How does an antibody grip a surface that mixes greasy side chains, charged groups and exposed backbone? The site on this PqqD family protein from Priestia megaterium spans strands and helices, and a partner must cover its hydrophobic patches without leaving polar groups buried and unpaired.

The target sequence: MNFQTSQNVVFTETDGEAVVLDIESGIYFGLDEVGVDIWKLIEQHGSSDKVKKNMLKMYDVQEEVLEVQLHTFLESLLEKGLITSV

The starting antibody Fv: VH: QVQLQQSGPGLVKPSQTLSLTCAISGDSITTLGVRWNWIRQSPSRGLEWLGRIRYSGSWKNDYALSVKSRITINPDTSKNQFSLQLNSVTPEDTAVYYCARSDANYFNAFDIWGQGTLVTVSS VL: DIQMTQSPSSLSASVGDRVTITCRASQTVDIYLAWYQQKPGKAPKLLIYAASNLQSGVPSRFSGSGSGTDFTLTISSLQPEDFATYYCQQSNSGTTFGQGTKVEIK

Structure prediction before any mutation:
Amino acid sequence: MNFQTSQNVVFTETDGEAVVLDIESGIYFGLDEVGVDIWKLIEQHGSSDKVKKNMLKMYDVQEEVLEVQLHTFLESLLEKGLITSV
Amino acid sequence: QVQLQQSGPGLVKPSQTLSLTCAISGDSITTLGVRWNWIRQSPSRGLEWLGRIRYSGSWKNDYALSVKSRITINPDTSKNQFSLQLNSVTPEDTAVYYCARSDANYFNAFDIWGQGTLVTVSS
Amino acid sequence: DIQMTQSPSSLSASVGDRVTITCRASQTVDIYLAWYQQKPGKAPKLLIYAASNLQSGVPSRFSGSGSGTDFTLTISSLQPEDFATYYCQQSNSGTTFGQGTKVEIK
């Protein structure tokens, strides 16, 4: 699946974590270090498969576990409008 | 639909170990961005965060300085549970103990709480 | 540790009143501030996170404001079910709670 970060958000990173502001709703969302990595990989690649492949290089995790966890996380971002499918 | 169910004994003798377990349903203990916490509440100290675990490729623990020398929080991924062990308890450890979920998206606020377990430390 | 101080420690108000509770941090917590409601014998319930975000399922009469060190929880029109103790909690550096504010309905 292909995604992009929403054009209606402001992303601010500090010390490996981030605050994302949805400028339409005025609601803040937080990202921890793993969430920031995923966000940046979406911006760089857009493909959920490429995000997964890059995360397997960064984290000592089984591919099957990561695939489930990444899918759940991306669906949450999509539901919140922080990313959009393309 | 996420629920936290606590279990463990409500009475512990001084100098022994307090042990509690929190079972997770409707979520996975390895969910990215989620932390699994223990918090206690007593009339004298109010709400007091004790520690947490989180999974980010490996397990990471953070403990409050006040209990760091005595506390252990362990995951059990096969049972989708996490535990609290607090060693060498005294009557000052008498409190209602809660497990709680926190989420980075909610700026580590505690959005789901267990039912609470009163633990009395008395001889 | 960041100390969280709530004011007032208790208050009495009538149904329909506007209630304001404040929380002050000993150093900045940015927007890493949450508000909880707790009724006797129950676990705390999340009302507000990120200083001003209303948690799903929480009535819109609850609102939060502030950033940095000074934060406010407002109940625009107090209801009988709002009798409870309210806590603030910071998560910018470690995790600490305020001492609580007890709200009694006249």
């Amino acid at each position: 699946m292909n995604f992009q970060t929403s054009q209606n958000v402001v992303f601010t990173e500090t010390d490996g974590e981030a605050v994302v502001l949805d400028i339409e709703s005025g609601i803040y969302f937080g990202l921890d270090e793993v969430g920031v990595d995923i966000w940046k990989l979406i911006e760089q690649h857009g493909s959920s498969d490429k995000v997964k492949k890059n995360m397997l290089k960064m984290y000592d995790v089984q591919e099957e576990v990561l695939e489930v966890q990444l899918h759940t996380f991306l669906e949450s971002l999509l539901e919140k409008g922080l990313i959009t499918s393309v | 639909q996420v629920q936290l169910q606590q279990s463990g004994p409500g009475l512990v003798k001084p100098s022994q170990t307090l042990s509690l377990t929190c079972a997770i349903s409707g979520d996975s203990i390895t969910t990215l961005g989620v932390r699994w916490n223990w918090i206690r509440q007593s009339p004298s100290r109010g709400l007091e965060w004790l520690g947490r675990i989180r999974y980010s490729g490996s397990w990471k623990n953070d403990y409050a300085l006040s209990v760091k020398s005595r506390i252990t929080i362990n995951p059990d991924t096969s049972k989708n549970q996490f535990s609290l062990q607090l060693n060498s308890v005294t009557p000052e450890d008498t409190a209602v103990y809660y497990c709680a979920r926190s989420d980075a998206n909610y700026f580590n606020a505690f959005d789901i709480w267990g039912q609470g377990t009163l633990v009395t430390v008395s001889s | 540790d960041i100390q969280m101080t709530q004011s007032p420690s208790s208050l009495s108000a009538s149904v329909g009143d506007r209630v304001t509770i404040t929380c002050r941090a000993s150093q900045t917590v940015d927007i890493y501030l949450a508000w909880y409601q707790q009724k006797p014998g129950k676990a705390p319930k999340l009302l507000i996170y990120a200083a001003s975000n209303l948690q799903s399922g929480v009535p819109s009469r609850f609102s939060g404001s502030g950033s940095g060190t000074d934060f406010t929880l407002t109940i625009s029109s107090l209801q009988p079910e709002d009798f409870a103790t309210y806590y603030c909690q910071q998560s910018n550096s470690g995790t600490t709670f305020g001492q609580g504010t007890k709200v009694e309905i006249k």

Residues are numbered sequentially along each chain, without an antibody numbering scheme. Every complex here is modeled, and every outcome is predicted rather than measured.

At the start, heavy-chain Leu32 rests on a helical patch of the target, heavy-chain Arg35 pairs with target Asp32, and the third heavy-chain loop joins the light chain against the strands. Each variant is made from the working design, the best so far, and compared with it.

What happens on changing light-chain tyrosine 49 to phenylalanine and asparagine 53 to tryptophan? Tyr49 grazes target Ile27 and Tyr28, while Asn53 lies against Ile27 and hydrogen-bonds to the Tyr28 backbone. The variant is expected to be a far weaker binder and is dropped. It has no reliable placement on the target. Tryptophan may be unable to replace the asparagine's bond, though the two mutations are not separated.

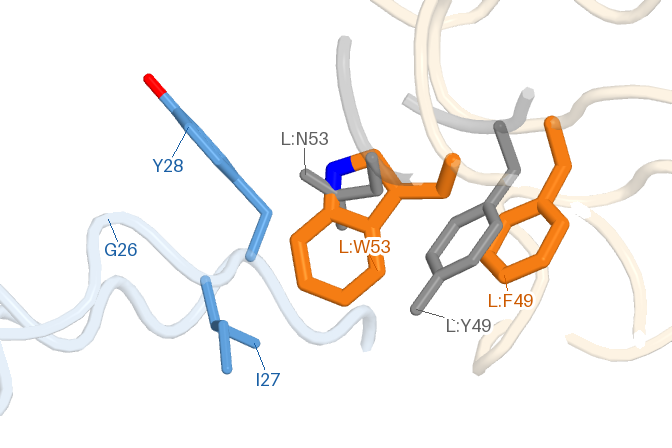
Light-chain asparagine 53 to tryptophan and tyrosine 49 to phenylalanine, with old side chains gray, new ones orange, and target Gly26, Ile27 and Tyr28 blue. Dashes in these pictures mark polar contacts in a single prediction; the discussion ignores those that don't recur across predictions.

What about heavy-chain leucine 32 to isoleucine with phenylalanine 107 to leucine? Leu32 touches target Val34 and Gln69, and Phe107 covers target Val19, Tyr28, Phe29 and Gly30. The pair is predicted to boost binding and enters the working design. Ile32 adds target Phe73, whereas Leu107 keeps only Phe29, and heavy-chain Tyr55 and Asn105 give up some contact. Isoleucine's branching may suit the helical patch well enough to offset those losses, but either mutation could be responsible.

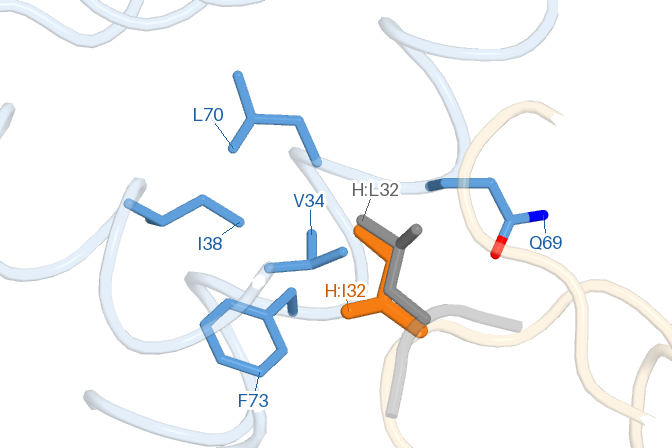
Heavy-chain leucine 32 to isoleucine, beside target Val34, Gln69 and Phe73.

How does the site respond to heavy-chain threonine 31 to arginine and light-chain serine 52 to arginine? The old residues brush target Gln69 and Tyr28, respectively. The prediction hardly moves, and neither mutation is kept. Light-chain Arg52 hydrogen-bonds to the target Gly26 backbone, while heavy-chain Arg31 stays peripheral. The new bond may only repay the cost of immobilizing a long side chain.

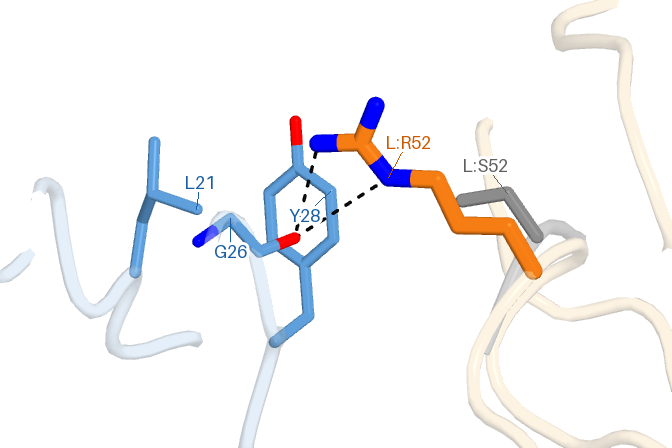
Light-chain serine 52 to arginine, near target Leu21, Gly26 and Tyr28.

What follows from heavy-chain tyrosine 106 to aspartate and leucine 107 to glycine, plus light-chain asparagine 53 to serine? Tyr106 has no lasting contact, Leu107 meets target Phe29, and Asn53 holds target Ile27 and Tyr28. This variant comes out far behind in the prediction and is discarded. No dependable complex emerges, perhaps because both chains lose purchase on the strands.

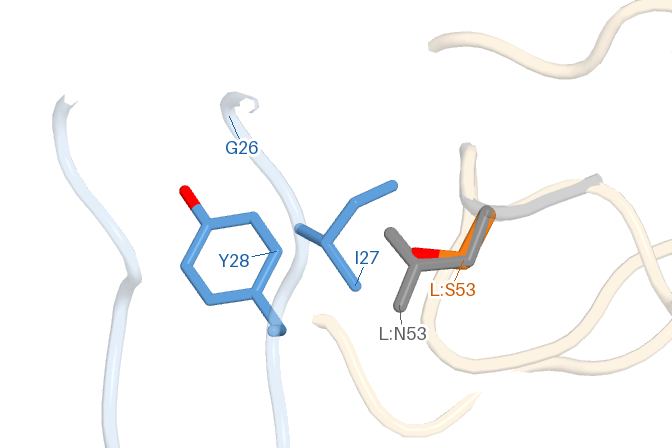
Light-chain asparagine 53 to serine, overlaid on the earlier pose by target Ile27 and Tyr28.

What does heavy-chain leucine 107 to glycine do alone? The leucine's steady partner is target Phe29. The mutation is predicted to be very harmful, so leucine stays. The model cannot settle on a bound arrangement. Since both phenylalanine and leucine support a complex, this position probably needs hydrophobic bulk, and glycine may also loosen the loop.

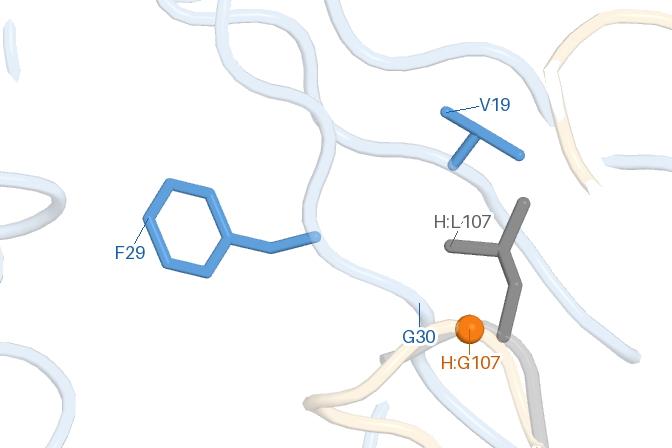
Heavy-chain leucine 107 to glycine, with target Val19, Phe29 and Gly30.

Does heavy-chain alanine 104 to serine matter? The alanine sits against target Asp32. The swap is predicted to be harmless but brings no gain, and it is not adopted. Serine makes the same contact, suggesting that either small side chain fits.

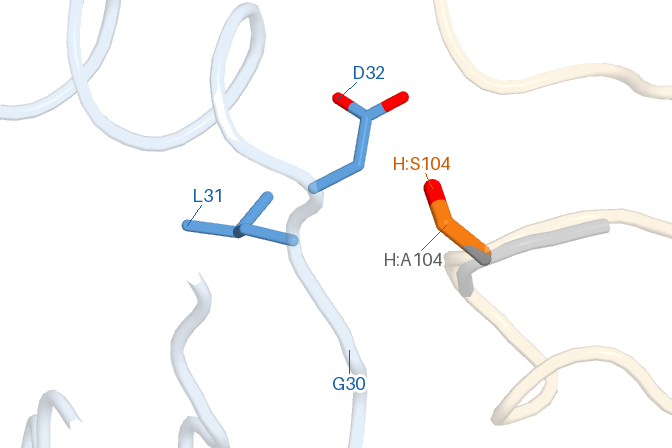
Heavy-chain alanine 104 to serine, next to target Gly30, Leu31 and Asp32.

How does light-chain asparagine 53 to tyrosine fare? The asparagine lies on target Ile27 and bonds to the Tyr28 backbone. By the model, the variant is much less likely to bind, and it is set aside without a trustworthy pose. Variants with tryptophan, serine and tyrosine here have all fallen behind, although only tyrosine is tested alone. An amide of just this reach may be what the backbone needs.

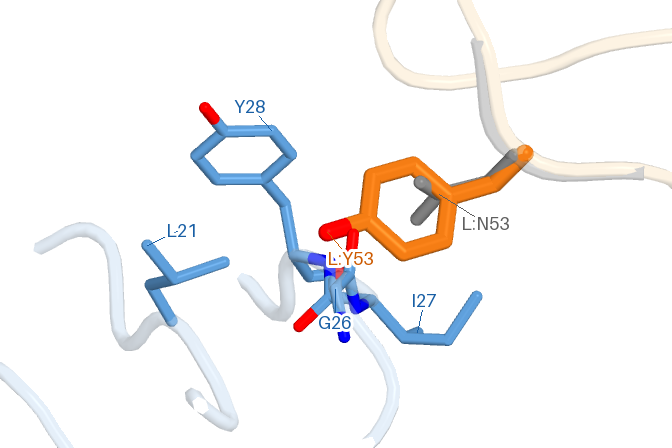
Light-chain asparagine 53 to tyrosine, overlaid on the earlier pose by target Gly26, Ile27 and Tyr28.

What comes of heavy-chain isoleucine 32 to leucine and serine 56 to valine, with light-chain alanine 50 to arginine? Ile32 contacts target Val34, Gln69 and Phe73. Ser56 skims target Glu33, Val34 and Tyr59, and Ala50 just reaches target Tyr28. The set is predicted to diminish binding sharply and is rejected. With no credible complex, the cause is unclear, though enlarging two small residues could crowd the interface.

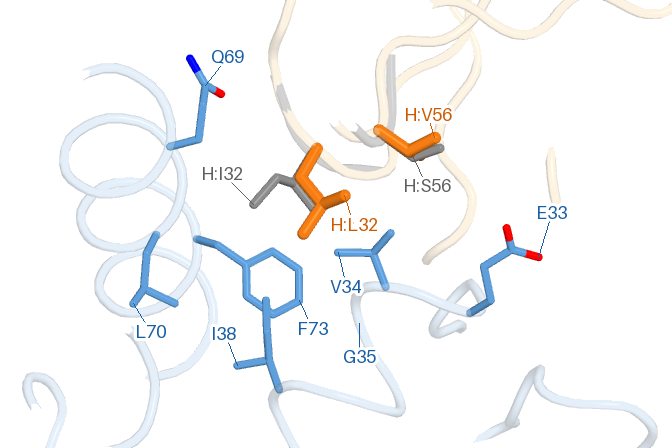
Heavy-chain isoleucine 32 to leucine and serine 56 to valine, overlaid on the earlier pose near target Glu33, Val34 and Phe73.

And heavy-chain tyrosine 55 to glycine? The ring now only grazes target Val61. The variant comes out level in the prediction, leaving the working design unchanged. Gly55 brushes target Gln69, and heavy-chain Ser56 and Ala104 gain contacts while heavy-chain Thr30 loses its hydrogen bond to Gln69. The ring appears dispensable.

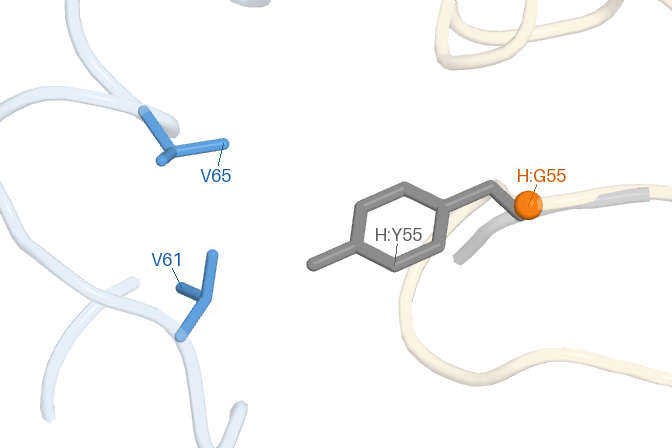
Heavy-chain tyrosine 55 to glycine, near target Val61 and Val65.

What if heavy-chain isoleucine 32 to leucine accompanies light-chain asparagine 53 to serine? Ile32 rests on target Val34, Gln69 and Phe73, and Asn53 engages target Ile27 and Tyr28. A far weaker binder is expected, so both residues stay as they were. No convincing pose is found. Because the starting design accommodates leucine, suspicion falls on the serine, but this pairing cannot prove it.

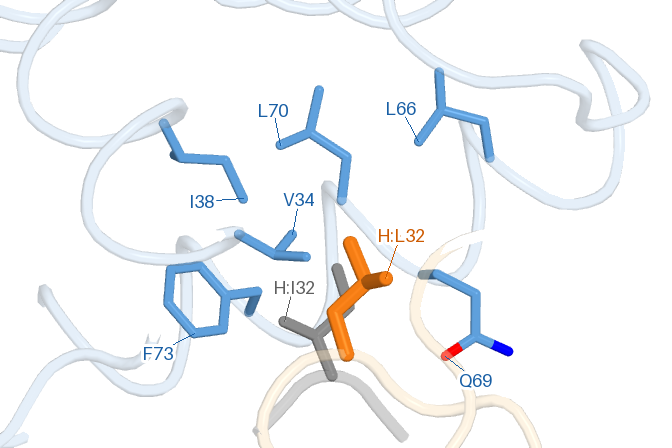
Heavy-chain isoleucine 32 to leucine, among target Val34, Ile38, Gln69 and Phe73.

Where do heavy-chain glycine 57 to phenylalanine, heavy-chain asparagine 105 to glutamate and light-chain isoleucine 31 to tyrosine lead? Gly57 scarcely meets target Asp60. Asn105 touches target Lys80 and bonds backbone to backbone with Gly30, and Ile31 leans on target Tyr28. The variant comes out ahead in the prediction, and all three are carried forward.

Heavy-chain Phe57 nestles among target Val34, Met55, Tyr59, Val61, Leu66 and Gln69. Heavy-chain Glu105 keeps the backbone bond, touches target Phe29 and forms a salt bridge with Lys80. Light-chain Tyr31 stays on target Tyr28, while heavy-chain Ile32 slips off target Phe73. Filling a largely hydrophobic pocket and pairing a charge are both plausible gains, though neither is isolated.

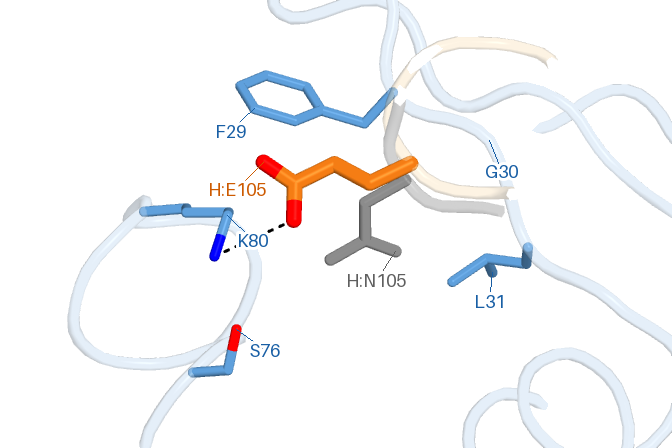
Heavy-chain asparagine 105 to glutamate, with target Phe29, Gly30 and Lys80.

What is the effect of heavy-chain threonine 31 to lysine, serine 58 to isoleucine and alanine 104 to serine? Thr31 brushes target Gln69, and Ser58 has no steady partner. Ala104 touches target Leu31 and Asp32 and shares a backbone bond with Gly30. Together they are predicted to be helpful and join the working design. The new residues make the same contacts as the old, which leaves the gain unexplained.

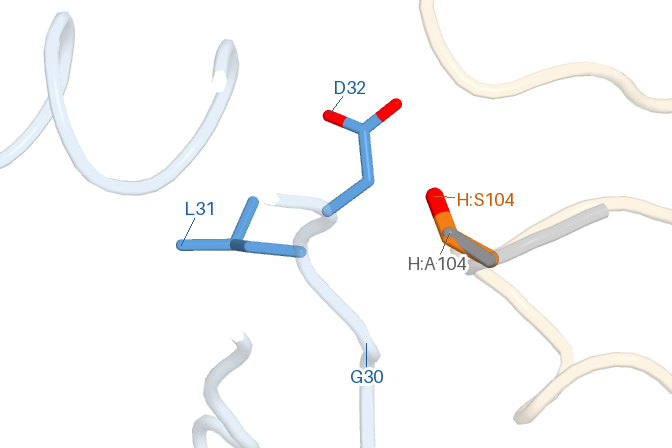
Heavy-chain alanine 104 to serine, alongside target Gly30, Leu31 and Asp32.

What about heavy-chain tryptophan 59 to arginine? The tryptophan makes no consistent target contact. This variant is expected to be a stronger binder and is kept. Arg59 only grazes target Asp60, but heavy-chain Ile32 gains target Ile38 and Phe73, and heavy-chain Ile58 meets target Glu33. Some polar links disappear, including the salt bridge from heavy-chain Lys60 to Glu33. Positive charge near an acidic stretch may help, as may the shifted packing.

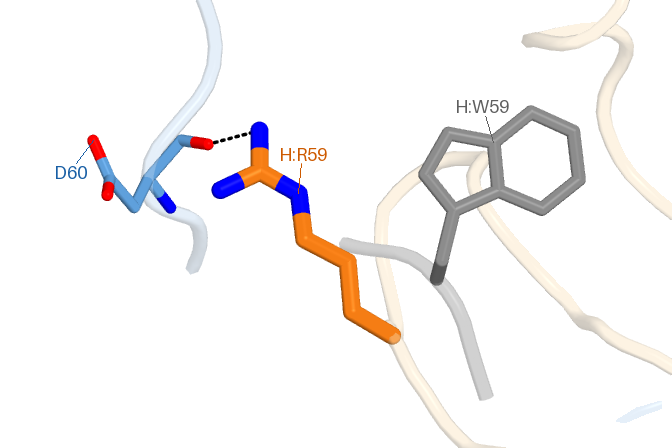
Heavy-chain tryptophan 59 to arginine, near target Asp60.

How do heavy-chain isoleucine 32 to asparagine and light-chain tyrosine 32 to phenylalanine play out? The isoleucine sits among target Val34, Ile38, Gln69 and Phe73, and the tyrosine skims target Val19. Predicted binding falls steeply, and neither is retained. The model offers no reliable complex. Placing a polar amide in a greasy patch is the likelier cause, although the lost hydroxyl could contribute.

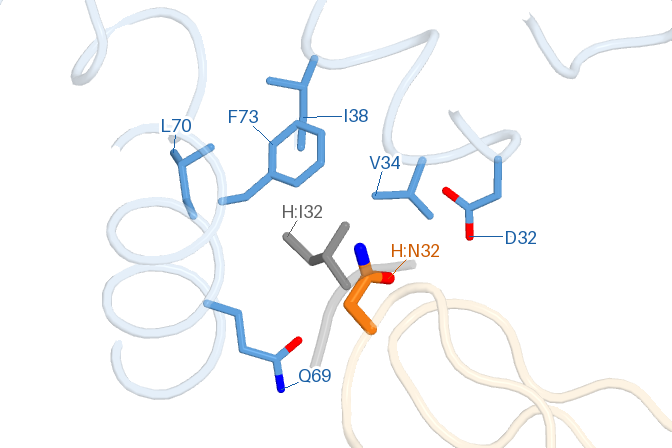
Heavy-chain isoleucine 32 to asparagine, among target Val34, Ile38, Gln69 and Phe73.

What does light-chain tyrosine 31 to arginine bring? The ring lies against target Val19 and Tyr28. The model makes this variant more likely to bind, and it becomes the working design. Arg31 keeps the Tyr28 contact, light-chain Tyr32 takes over target Val19, and light-chain Asn53 closes onto Tyr28. Heavy-chain Arg35 switches its salt bridge from target Glu17 to Asp32, while heavy-chain Ile32 loses target Ile38 and heavy-chain Ser104 its backbone bond. Arginine can lie favorably against an aromatic ring, but the benefit may come from the wider rearrangement.

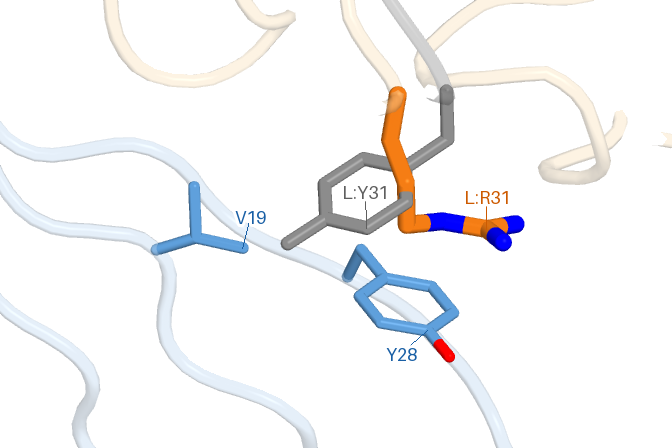
Light-chain tyrosine 31 to arginine, beside target Val19 and Tyr28.

What results from heavy-chain phenylalanine 57 to glycine, serine 104 to alanine and glutamate 105 to proline? Phe57 fills its pocket, Ser104 touches target Asp32, and Glu105 engages target Gly30 and Lys80. The variant lands far behind in the prediction and is dropped. Ala104 and Pro105 both make backbone bonds to target Gly30, but Gly57 has no steady contact and the Lys80 salt bridge is gone. Backbone pairing apparently cannot make up for the missing side chains.

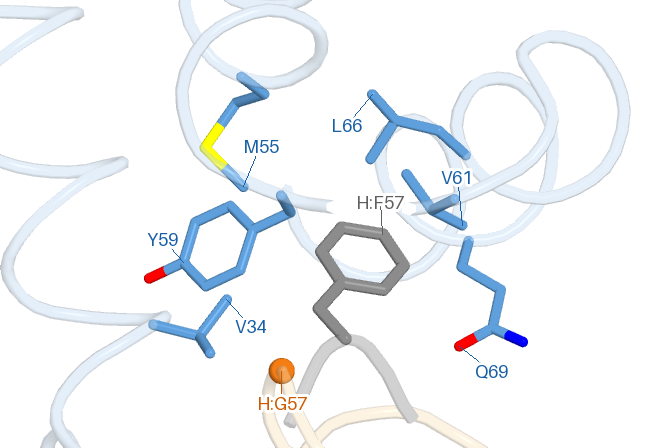
Heavy-chain phenylalanine 57 to glycine, with target Val34, Met55, Tyr59, Val61 and Leu66.

How does light-chain alanine 50 to leucine compare? The alanine lightly touches target Tyr28. The mutation is predicted to diminish binding, so alanine remains. Leu50 presses on Tyr28, but light-chain Arg31 loses that ring and light-chain Tyr32 loses target Val19. Despite some added heavy-chain contacts, the larger residue seems to displace useful neighbors.

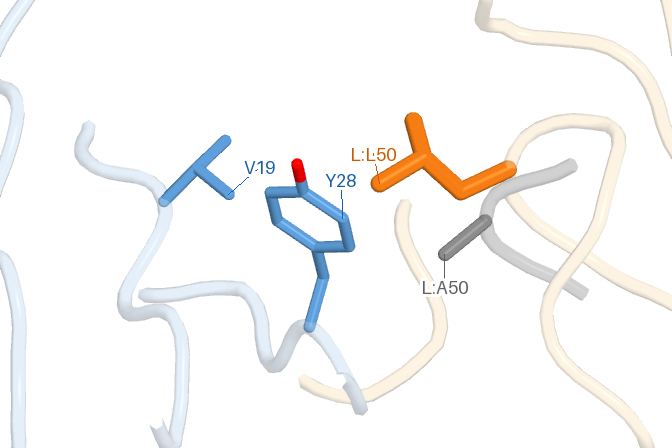
Light-chain alanine 50 to leucine, near target Val19 and Tyr28.

The best design overall carries heavy-chain Lys31, Ile32, Phe57, Ile58, Arg59, Ser104, Glu105 and Leu107, plus light-chain Arg31. Its interface is modeled with confidence, and it is expected to be a far stronger binder than the start.

Its sequence: VH: QVQLQQSGPGLVKPSQTLSLTCAISGDSITKIGVRWNWIRQSPSRGLEWLGRIRYSFIRKNDYALSVKSRITINPDTSKNQFSLQLNSVTPEDTAVYYCARSDSEYLNAFDIWGQGTLVTVSS VL: DIQMTQSPSSLSASVGDRVTITCRASQTVDRYLAWYQQKPGKAPKLLIYAASNLQSGVPSRFSGSGSGTDFTLTISSLQPEDFATYYCQQSNSGTTFGQGTKVEIK

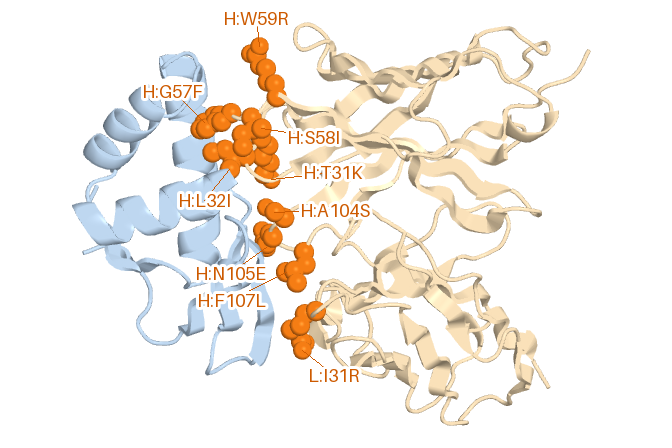
The whole final complex, with the target pale blue, the binder pale orange, and side chains that differ from the start as orange spheres.

On the target's helices, the predictions favor hydrophobic side chains: an aromatic ring at heavy-chain 57 and isoleucine at heavy-chain 32. Along the strands, they favor a hydrophobic residue at heavy-chain 107 against target Phe29, asparagine at light-chain 53 for the target Tyr28 backbone, and light-chain Arg31 and Tyr32 over target Tyr28 and Val19. The favored design also matches charges, with heavy-chain Glu105 at target Lys80, heavy-chain Arg35 and Arg54 at the acidic patch of target Asp32 and Glu33, and heavy-chain Arg59 near target Asp60. Heavy-chain 104 accepts alanine or serine.

The predictions disfavor glycine at heavy-chain 107, replacing light-chain Asn53 and adding bulk at light-chain 50. On the evidence of combined mutations, they also argue against a polar residue at heavy-chain 32 and against emptying the pocket that heavy-chain Phe57 fills.